An antibody Fv against phosphoribosyl-AMP cyclohydrolase

The surface our antibody covers is a pair of strands and the loop between them, rich in arginine, serine and tryptophan, with a few neighbouring loops around the rim. It belongs to phosphoribosyl-AMP cyclohydrolase from Pseudomonadota. Every structure and binding outcome here comes from computation rather than experiment.

Here is the target: MSHDAGHVHGPTCGGTSDAGWLDRIRWDENGLVPAIAQDATSHRVLMMAWMNREALAETLRTGHAVYWSRSRQRLWRKGEESGNQQRVHEIRTDCDADVILLFIDQVGGVACHTGRESCFFRRLEGGRLGQGAAAAEAGARSSPAGGAGEVMTPSQAQPAPEPVWRDVDPVKVEPEKLYGASGVVHSHS

And here is the starting design: VH: EVQLVESGGGLVQPGRSLRLSCTASGFTFSDFAISWVRQAPGKGLEWVAEIDNISKEFHTEYAESVKGRFTISRDDSKSIVYLQMNSLRTEDTALYYCTRYPELGTRSSTDENAKKAVWGKGTTVTVSS VL: DIQMTQSPSSVSASVGDRVTITCRASQSGSNYVNWYQQKPGKAPKLLIYAVSKLQSGVPSRFSGSGSGTDFTLTISSLQPEDFASYFCQQLYYDTSTFGGGTKVEME

Predicted complex (target, then binder):
Amino acid sequence: MSHDAGHVHGPTCGGTSDAGWLDRIRWDENGLVPAIAQDATSHRVLMMAWMNREALAETLRTGHAVYWSRSRQRLWRKGEESGNQQRVHEIRTDCDADVILLFIDQVGGVACHTGRESCFFRRLEGGRLGQGAAAAEAGARSSPAGGAGEVMTPSQAQPAPEPVWRDVDPVKVEPEKLYGASGVVHSHS
Amino acid sequence: EVQLVESGGGLVQPGRSLRLSCTASGFTFSDFAISWVRQAPGKGLEWVAEIDNISKEFHTEYAESVKGRFTISRDDSKSIVYLQMNSLRTEDTALYYCTRYPELGTRSSTDENAKKAVWGKGTTVTVSS
Amino acid sequence: DIQMTQSPSSVSASVGDRVTITCRASQSGSNYVNWYQQKPGKAPKLLIYAVSKLQSGVPSRFSGSGSGTDFTLTISSLQPEDFASYFCQQLYYDTSTFGGGTKVEME
Repeated sequence: MSHDAGHVHGPTCGGTSDAGWLDRIRWDENGLVPAIAQDATSHRVLMMAWMNREALAETLRTGHAVYWSRSRQRLWRKGEESGNQQRVHEIRTDCDADVILLFIDQVGGVACHTGRESCFFRRLEGGRLGQGAAAAEAGARSSPAGGAGEVMTPSQAQPAPEPVWRDVDPVKVEPEKLYGASGVVHSHS
Repeated sequence: EVQLVESGGGLVQPGRSLRLSCTASGFTFSDFAISWVRQAPGKGLEWVAEIDNISKEFHTEYAESVKGRFTISRDDSKSIVYLQMNSLRTEDTALYYCTRYPELGTRSSTDENAKKAVWGKGTTVTVSS
Repeated sequence: DIQMTQSPSSVSASVGDRVTITCRASQSGSNYVNWYQQKPGKAPKLLIYAVSKLQSGVPSRFSGSGSGTDFTLTISSLQPEDFASYFCQQLYYDTSTFGGGTKVEME
């Protein structure tokens, strides 16, 4: 039985001498994996993007985070135009080798295009997190017999508020200051 | 339904400037990158410039033949991409298309239009003395 | 910069023929290769993306294959509407490159 025969290398012009470590990653059907950027000091998760083989190799070579733009279908050198690059201290993969984790130092302190430190700035609020299990447990214990008590009247039972997504982190740098004329600049010719 | 419409082409002398517009409709413009591709008369296709969406910081790229002379930009509030063409040369004469690649996402299956490439009909630029 | 060499530059064929068009990259690149069809006076139409994935609405007689530097578009049984020009495009690093094109003509 051979378990290591699954690595396949195509013909190359000698540019793939490092391909062995890249082959350990479980690239998806589009040649991609998710990549998470986490602050190396605070351990805050800053953003998620995608990498292919070339993006991961370039990240190692440069020491700066390089992702894959699915909309352009090419490399995205994060922060190259703004100067707000992500300096990489450590590269990890998970137990299945299908996610990359970067520990980074975010130049400028703003990883998100919204001007926030992290792209994970929307919090689900309202409703009753975990209350479905608590309601089921309460139902299993059974109410006392009958409606003898007026404690159980429907008018006193308040429904849980509808959950909402709220922006809970501050804008630290206005987006206009991060991006030049390419952004939301209005045309008037 | 999904459209890209180019405008702003014309006849100009070498060394002059022209600005092309590409107006998008029928899709969530802010989720996509837009490219300019040109075709000289009787010739093949040539990629010119490209601008990514805001999630990619509006990243831009240019063909070597136009770097320093052309500038791509976008206004997401109007769903428009611009191509500012300065220092025009006779070899810039072409039909200019704007185009969008199909989405490569795995979770966007509810929008059939996102899975299609989109091309405009083009706008003609003629650079002649 | 990657160059894409497309061959043949033209082919004469009859309805029902199998047509094979090739593109060779000047160096090994990504497996993000598109194939387009263009009829005179019309915008290009995407047939194949990511080397071998068929665009929605494209007939199954079109197929793509390849890796590394060599990529192929095959039309298994040419139909009257398939007489057109065909272009490959490689998406690599910071750039994109089209092949020179192949005109498929009626014999």

Numbering runs sequentially along each chain, without an antibody scheme. I call binder residues heavy-chain or light-chain, and the partners they touch belong to the target.

At the start, heavy-chain Glu50 pairs with target Arg72 and Arg74, heavy-chain Asp52 hydrogen-bonds to Ser69 and Ser71, and light-chain CDR3 runs alongside target Gln73 to Arg77. Each mutant is made from the running best and compared with it.

According to the structural model, heavy-chain Ile54Val/light-chain Asp94Leu greatly decreases binding. The isoleucine rests against target His113, and the aspartate forms a salt bridge with Arg77. The mutant trims one side chain and neutralizes the other, but it cannot be placed reliably on the target, and we cannot separate the effects. The starting design stays.

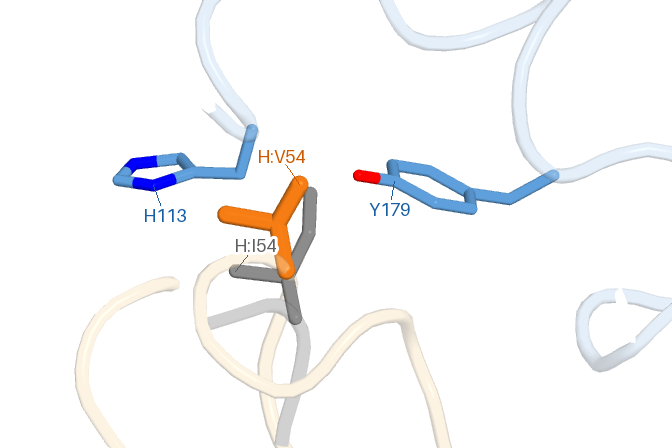
Heavy-chain Ile54Val is shown with the old side chain gray, the new one orange, and target His113 and Tyr179 blue. The close-ups each come from a single predicted structure, whose polar contacts are dashed; some don't hold up in repeat predictions, and the text doesn't count them.

In the heavy-chain Ser108Gly/light-chain Tyr32Gln mutant, the binder's predicted hold is stronger. Heavy-chain position 108, in CDR3, has no lasting contact either way. In light-chain CDR1, glutamine keeps the tyrosine's packing against target Trp68 but gives up its hydrogen bond to the Asn30 backbone. Elsewhere, heavy-chain Thr106 reaches target Trp50 and the light-chain Tyr92 backbone bonds to Arg74, while light-chain Asp94 loses its salt bridge. The gain may come from this resettling, and both mutations enter the running best.

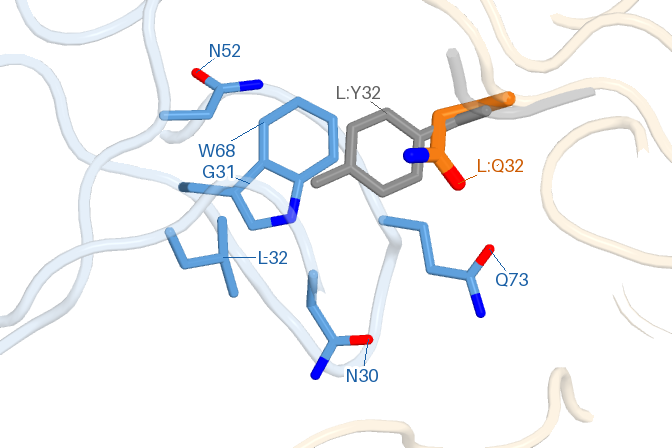
Light-chain Tyr32Gln is shown with target Asn30, Trp68 and Gln73.

Heavy-chain Gly105Asn/light-chain Lys53His is expected to weaken binding sharply. The glycine grazes target Asn30, and the lysine hydrogen-bonds to it. No dependable pose emerges. Histidine may lack the reach, or asparagine may crowd the loop.

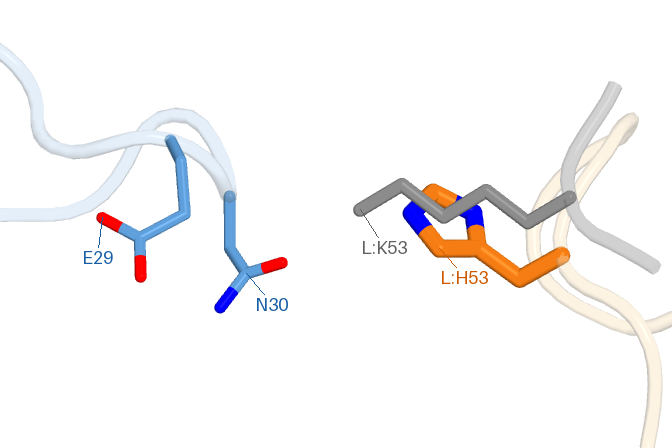
Light-chain Lys53His is shown with target Glu29 and Asn30.

A note on heavy-chain Lys56Pro/light-chain Tyr92Ser: predicted affinity falls steeply. The lysine, in CDR2, lies against target Ser69 and Trp76, while the tyrosine holds Arg74 through its backbone. The mutant's placement is uncertain. Proline removes a long packing surface and restricts the backbone, which could distort the loop.

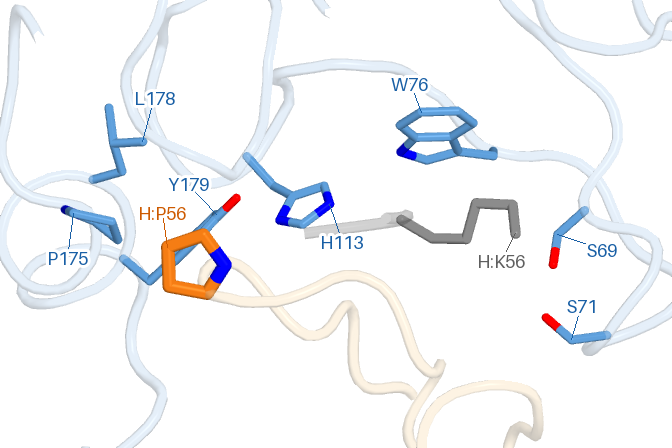
Heavy-chain Lys56Pro is overlaid on the earlier pose, with target Ser69 and Trp76.

The model has heavy-chain Asp31Glu/Glu57Val greatly decreasing binding. The aspartate only brushes target Ser71. Heavy-chain Glu57, however, hydrogen-bonds to Trp76 and the Gly79 backbone, pairs with Lys78, and packs against Trp76 and Tyr179. Valine cannot supply those polar bonds, which plausibly explains why no clear pose appears.

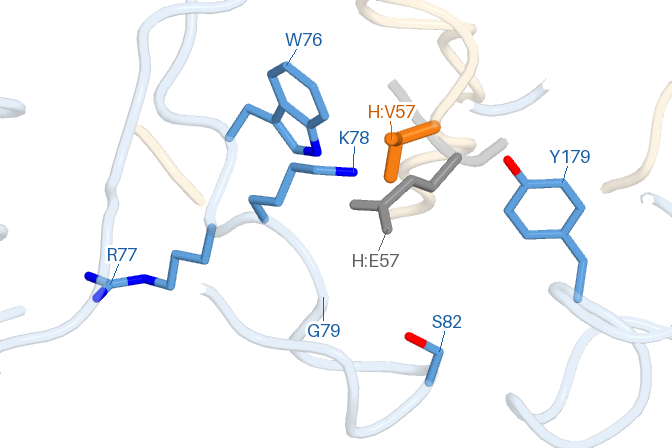
Heavy-chain Glu57Val is overlaid on the earlier pose, with target Trp76, Lys78, Gly79 and Tyr179.

In the heavy-chain Phe32Trp/Glu50Leu mutant, the computed hold is far weaker. The phenylalanine hardly meets target Ser71, whereas the glutamate bridges Arg72 and Arg74. We have no trustworthy structure, but leucine probably leaves those arginines short of a countercharge. The larger tryptophan may contribute too.

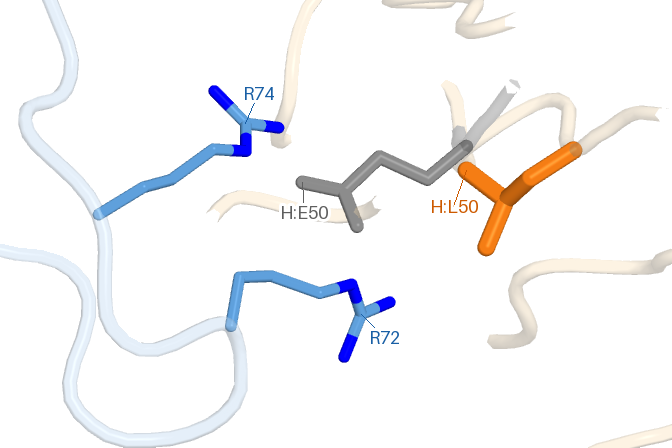
Heavy-chain Glu50Leu is shown with target Arg72 and Arg74.

Heavy-chain Ile54Thr/light-chain Leu91Trp is expected to weaken binding severely. Threonine brings polarity to the contact with target His113, and tryptophan puts a large ring where leucine fits against Gln73 and Arg74. Crowding is a reasonable guess, though the model settles on no arrangement to inspect.

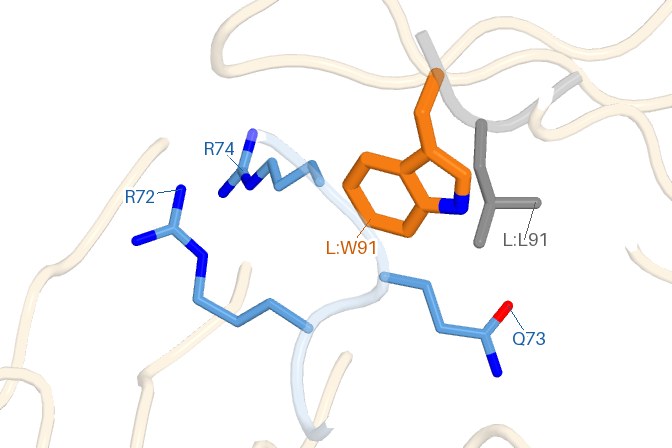
Light-chain Leu91Trp is shown with target Arg72, Gln73 and Arg74.

As for heavy-chain Lys56Pro/Phe58Gly, modelled affinity is far lower. The lysine that lies against target Ser69 and Trp76 goes, along with a ring that skims Tyr179, and the pose is unresolved. Proline and glycine flanking heavy-chain Glu57 may change the loop shape that presents it.

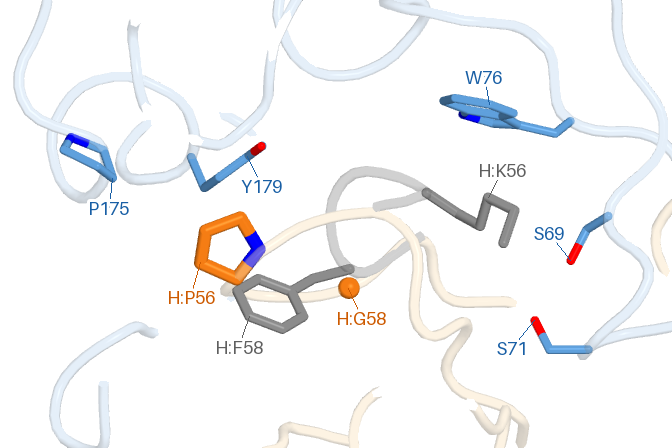
Heavy-chain Lys56Pro/Phe58Gly is overlaid on the earlier pose, with target Ser69, Trp76 and Tyr179.

According to the model, heavy-chain Ile54Thr/light-chain Tyr93Leu greatly decreases binding. Threonine still packs against target His113. The tyrosine lies against Leu75 and Arg77 and hydrogen-bonds to the latter, while leucine makes only glancing contacts. The binder shifts, and heavy-chain Asp52 loses its bond to Ser71. This points toward the tyrosine, although every mutant altering heavy-chain Ile54 also fares badly.

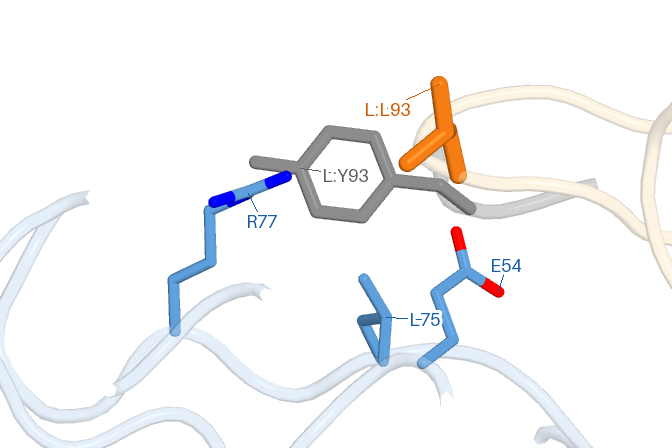
Light-chain Tyr93Leu is shown with target Glu54, Leu75 and Arg77, the old binder overlaid on the new pose.

In the heavy-chain Glu57His/Phe58His mutant, the predicted hold is much weaker. The first histidine trades the glutamate's network around target Trp76, Lys78 and Gly79 for contacts with His113 and Tyr179. The second gives up a faint touch on Tyr179. The pose moves, and light-chain Lys53 releases Asn30. The new contacts apparently cannot replace the old.

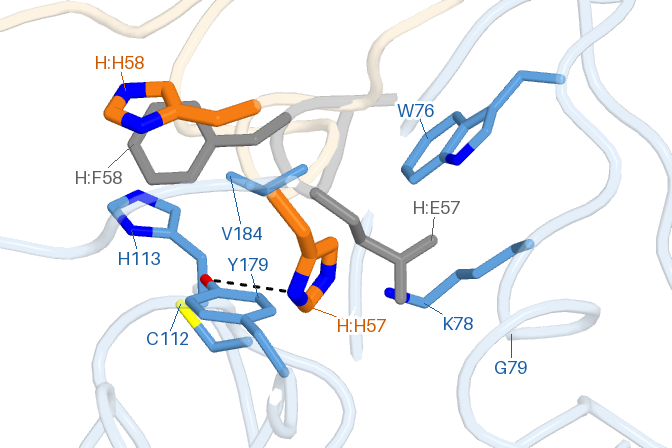
Heavy-chain Glu57His/Phe58His is shown with target Trp76, Lys78, His113 and Tyr179.

Light-chain Thr95Leu is expected to weaken binding drastically. This CDR3 threonine bonds to target Arg74 through its backbone, which leucine could also do, so the contact alone does not explain why a reliable pose disappears. Perhaps the small, branched side chain supports the loop's shape.

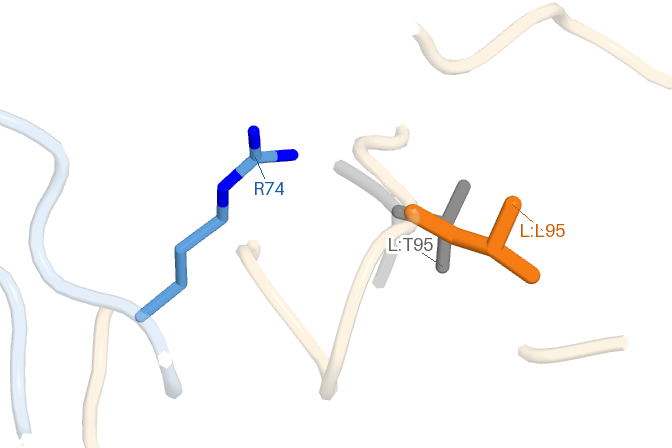
Light-chain Thr95Leu is shown with target Arg74.

A note on light-chain Tyr92Ser alone: predicted affinity improves. Its backbone bond to target Arg74 fades to a light touch, but heavy-chain Asn53 now bonds to Ser71, heavy-chain Tyr101 packs against Gln73, and the light-chain Asp94 backbone bonds to Arg72. Removing the ring may let both chains seat better. This becomes the running best, and it suggests that proline was the trouble when this mutation came with heavy-chain Lys56Pro.

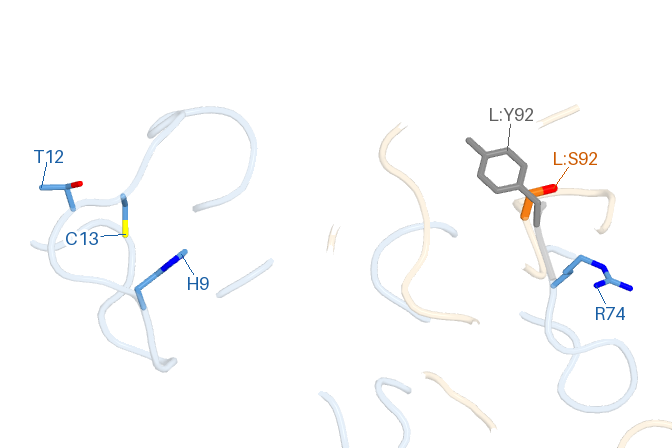
Light-chain Tyr92Ser is shown with target His9, Thr12, Cys13 and Arg74.

In the model, heavy-chain Phe58Tyr leaves binding essentially unaffected. Either ring rests on target Tyr179, and tyrosine exchanges Gly183 and Val185 for Val184. The hydroxyl seems to add little at this rim, so phenylalanine stays.

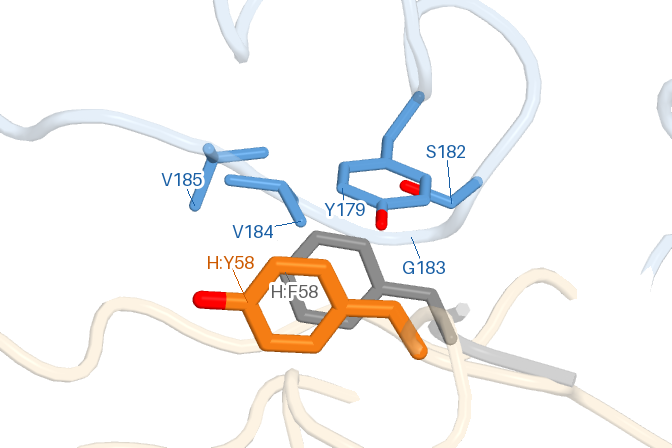
Heavy-chain Phe58Tyr is shown with target Tyr179, Gly183, Val184 and Val185.

In the heavy-chain Glu103Met/light-chain Ser30Glu mutant, the computed hold is stronger. In heavy-chain CDR3, a glutamate with no steady partner becomes a methionine lying against target Arg70 and Ser71. The new light-chain glutamate packs against target Glu54, which serine only brushed, despite their like charges. Light-chain Ser92 and Tyr93 gain backbone bonds to Arg74 and Arg72 respectively, while heavy-chain Asp52 and Glu57 lose salt bridges. Methionine's flexible, nonpolar chain is an appealing explanation, but neither mutation is tested alone. Both join the running best.

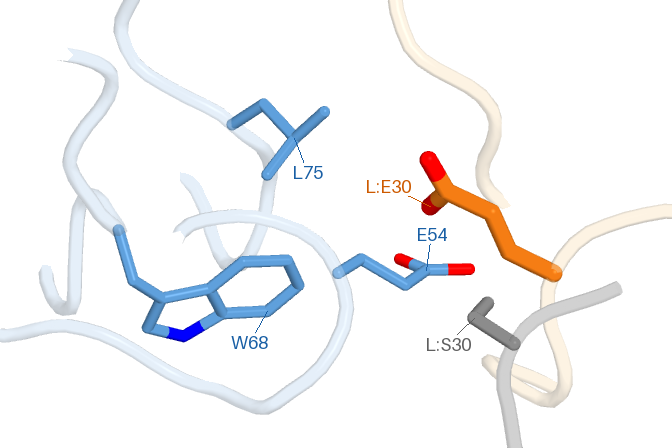
Light-chain Ser30Glu is shown with target Glu54, Trp68 and Leu75.

Heavy-chain Gly105Ser is expected to leave binding about as is. Glycine skims target Asn30 and Arg70, serine skims only Asn30, and neighbouring heavy-chain Thr106 picks up Trp50. A small side chain seems tolerated, but it is not carried forward.

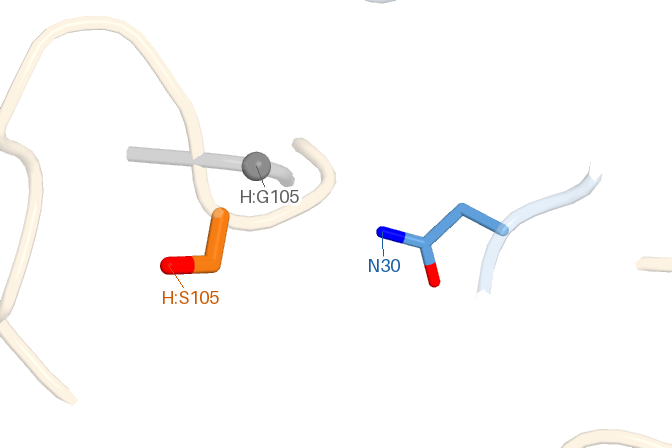
Heavy-chain Gly105Ser is shown with target Asn30.

As for heavy-chain Pro102Ser, predicted affinity weakens. Serine keeps the backbone bond to target Gln73 and adds a side-chain bond, and heavy-chain Gly105 gains a backbone bond to Arg70. The contacts therefore do not explain the loss. Proline's rigidity may be worth more to CDR3 than the added bonds.

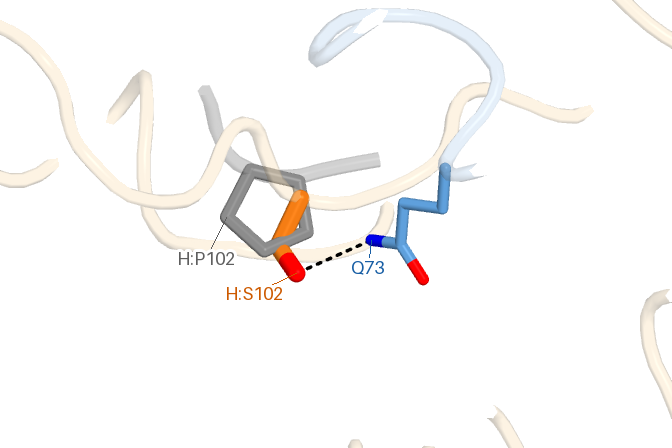
Heavy-chain Pro102Ser is shown with target Gln73.

According to the model, heavy-chain Glu50Gln/light-chain Asn34Gln greatly decreases binding. The light-chain position remains at the fringe of target Gln73. The heavy-chain glutamine still packs against Arg72 but loses the salt bridges to Arg72 and Arg74. Heavy-chain Asp52 picks up a bridge to Arg72, while heavy-chain Glu57 lets go of Trp76. Glutamine nearly preserves glutamate's shape, so, as with leucine here, the missing charge is the likely cause.

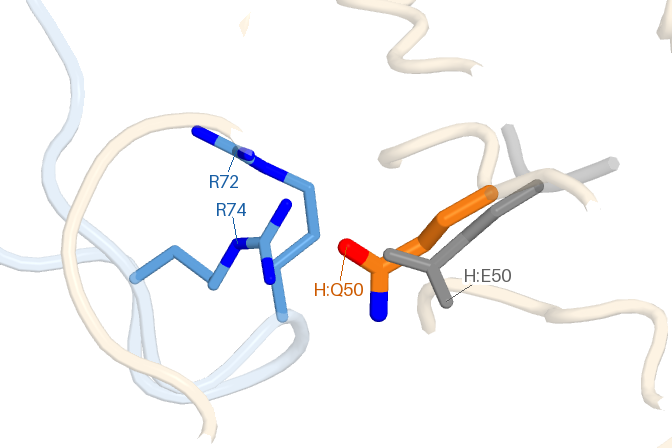
Heavy-chain Glu50Gln is shown with target Arg72 and Arg74.

The best design overall carries heavy-chain Glu103Met/Ser108Gly and light-chain Ser30Glu/Tyr32Gln/Tyr92Ser. It is predicted to bind far better than the start, with a confidently modelled interface.

Here is its sequence: VH: EVQLVESGGGLVQPGRSLRLSCTASGFTFSDFAISWVRQAPGKGLEWVAEIDNISKEFHTEYAESVKGRFTISRDDSKSIVYLQMNSLRTEDTALYYCTRYPMLGTRGSTDENAKKAVWGKGTTVTVSS VL: DIQMTQSPSSVSASVGDRVTITCRASQSGENQVNWYQQKPGKAPKLLIYAVSKLQSGVPSRFSGSGSGTDFTLTISSLQPEDFASYFCQQLSYDTSTFGGGTKVEME

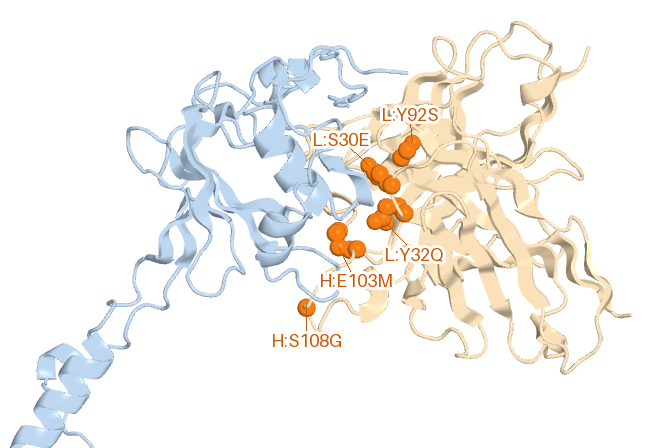
The whole final complex shows the target in pale blue, the binder in pale orange, and the changed side chains as orange spheres.

So what does this target want? The predictions favor an acidic heavy-chain CDR2, with Glu50 facing target Arg72 and Arg74, and Glu57 reaching target Trp76 and Gly79. Heavy-chain Asp52 holds the target serines, though it is never varied. Around these, the predictions favor packing from heavy-chain Ile54 and Lys56, a phenylalanine or tyrosine at heavy-chain 58, and a heavy-chain CDR3 with rigid Pro102 and, probably, nonpolar Met103.

On the light chain, they favor moderate bulk at Leu91, small residues at 92 and 95 whose backbones meet target Arg74, aromatic Tyr93 against target Leu75 and Arg77, and the long reach of Lys53 to target Asn30. They argue against neutralizing heavy-chain Glu50 or Glu57, putting proline at heavy-chain 56, or enlarging light-chain 91 or 95. Of those warnings, only the one at light-chain 95 rests on a mutation made alone.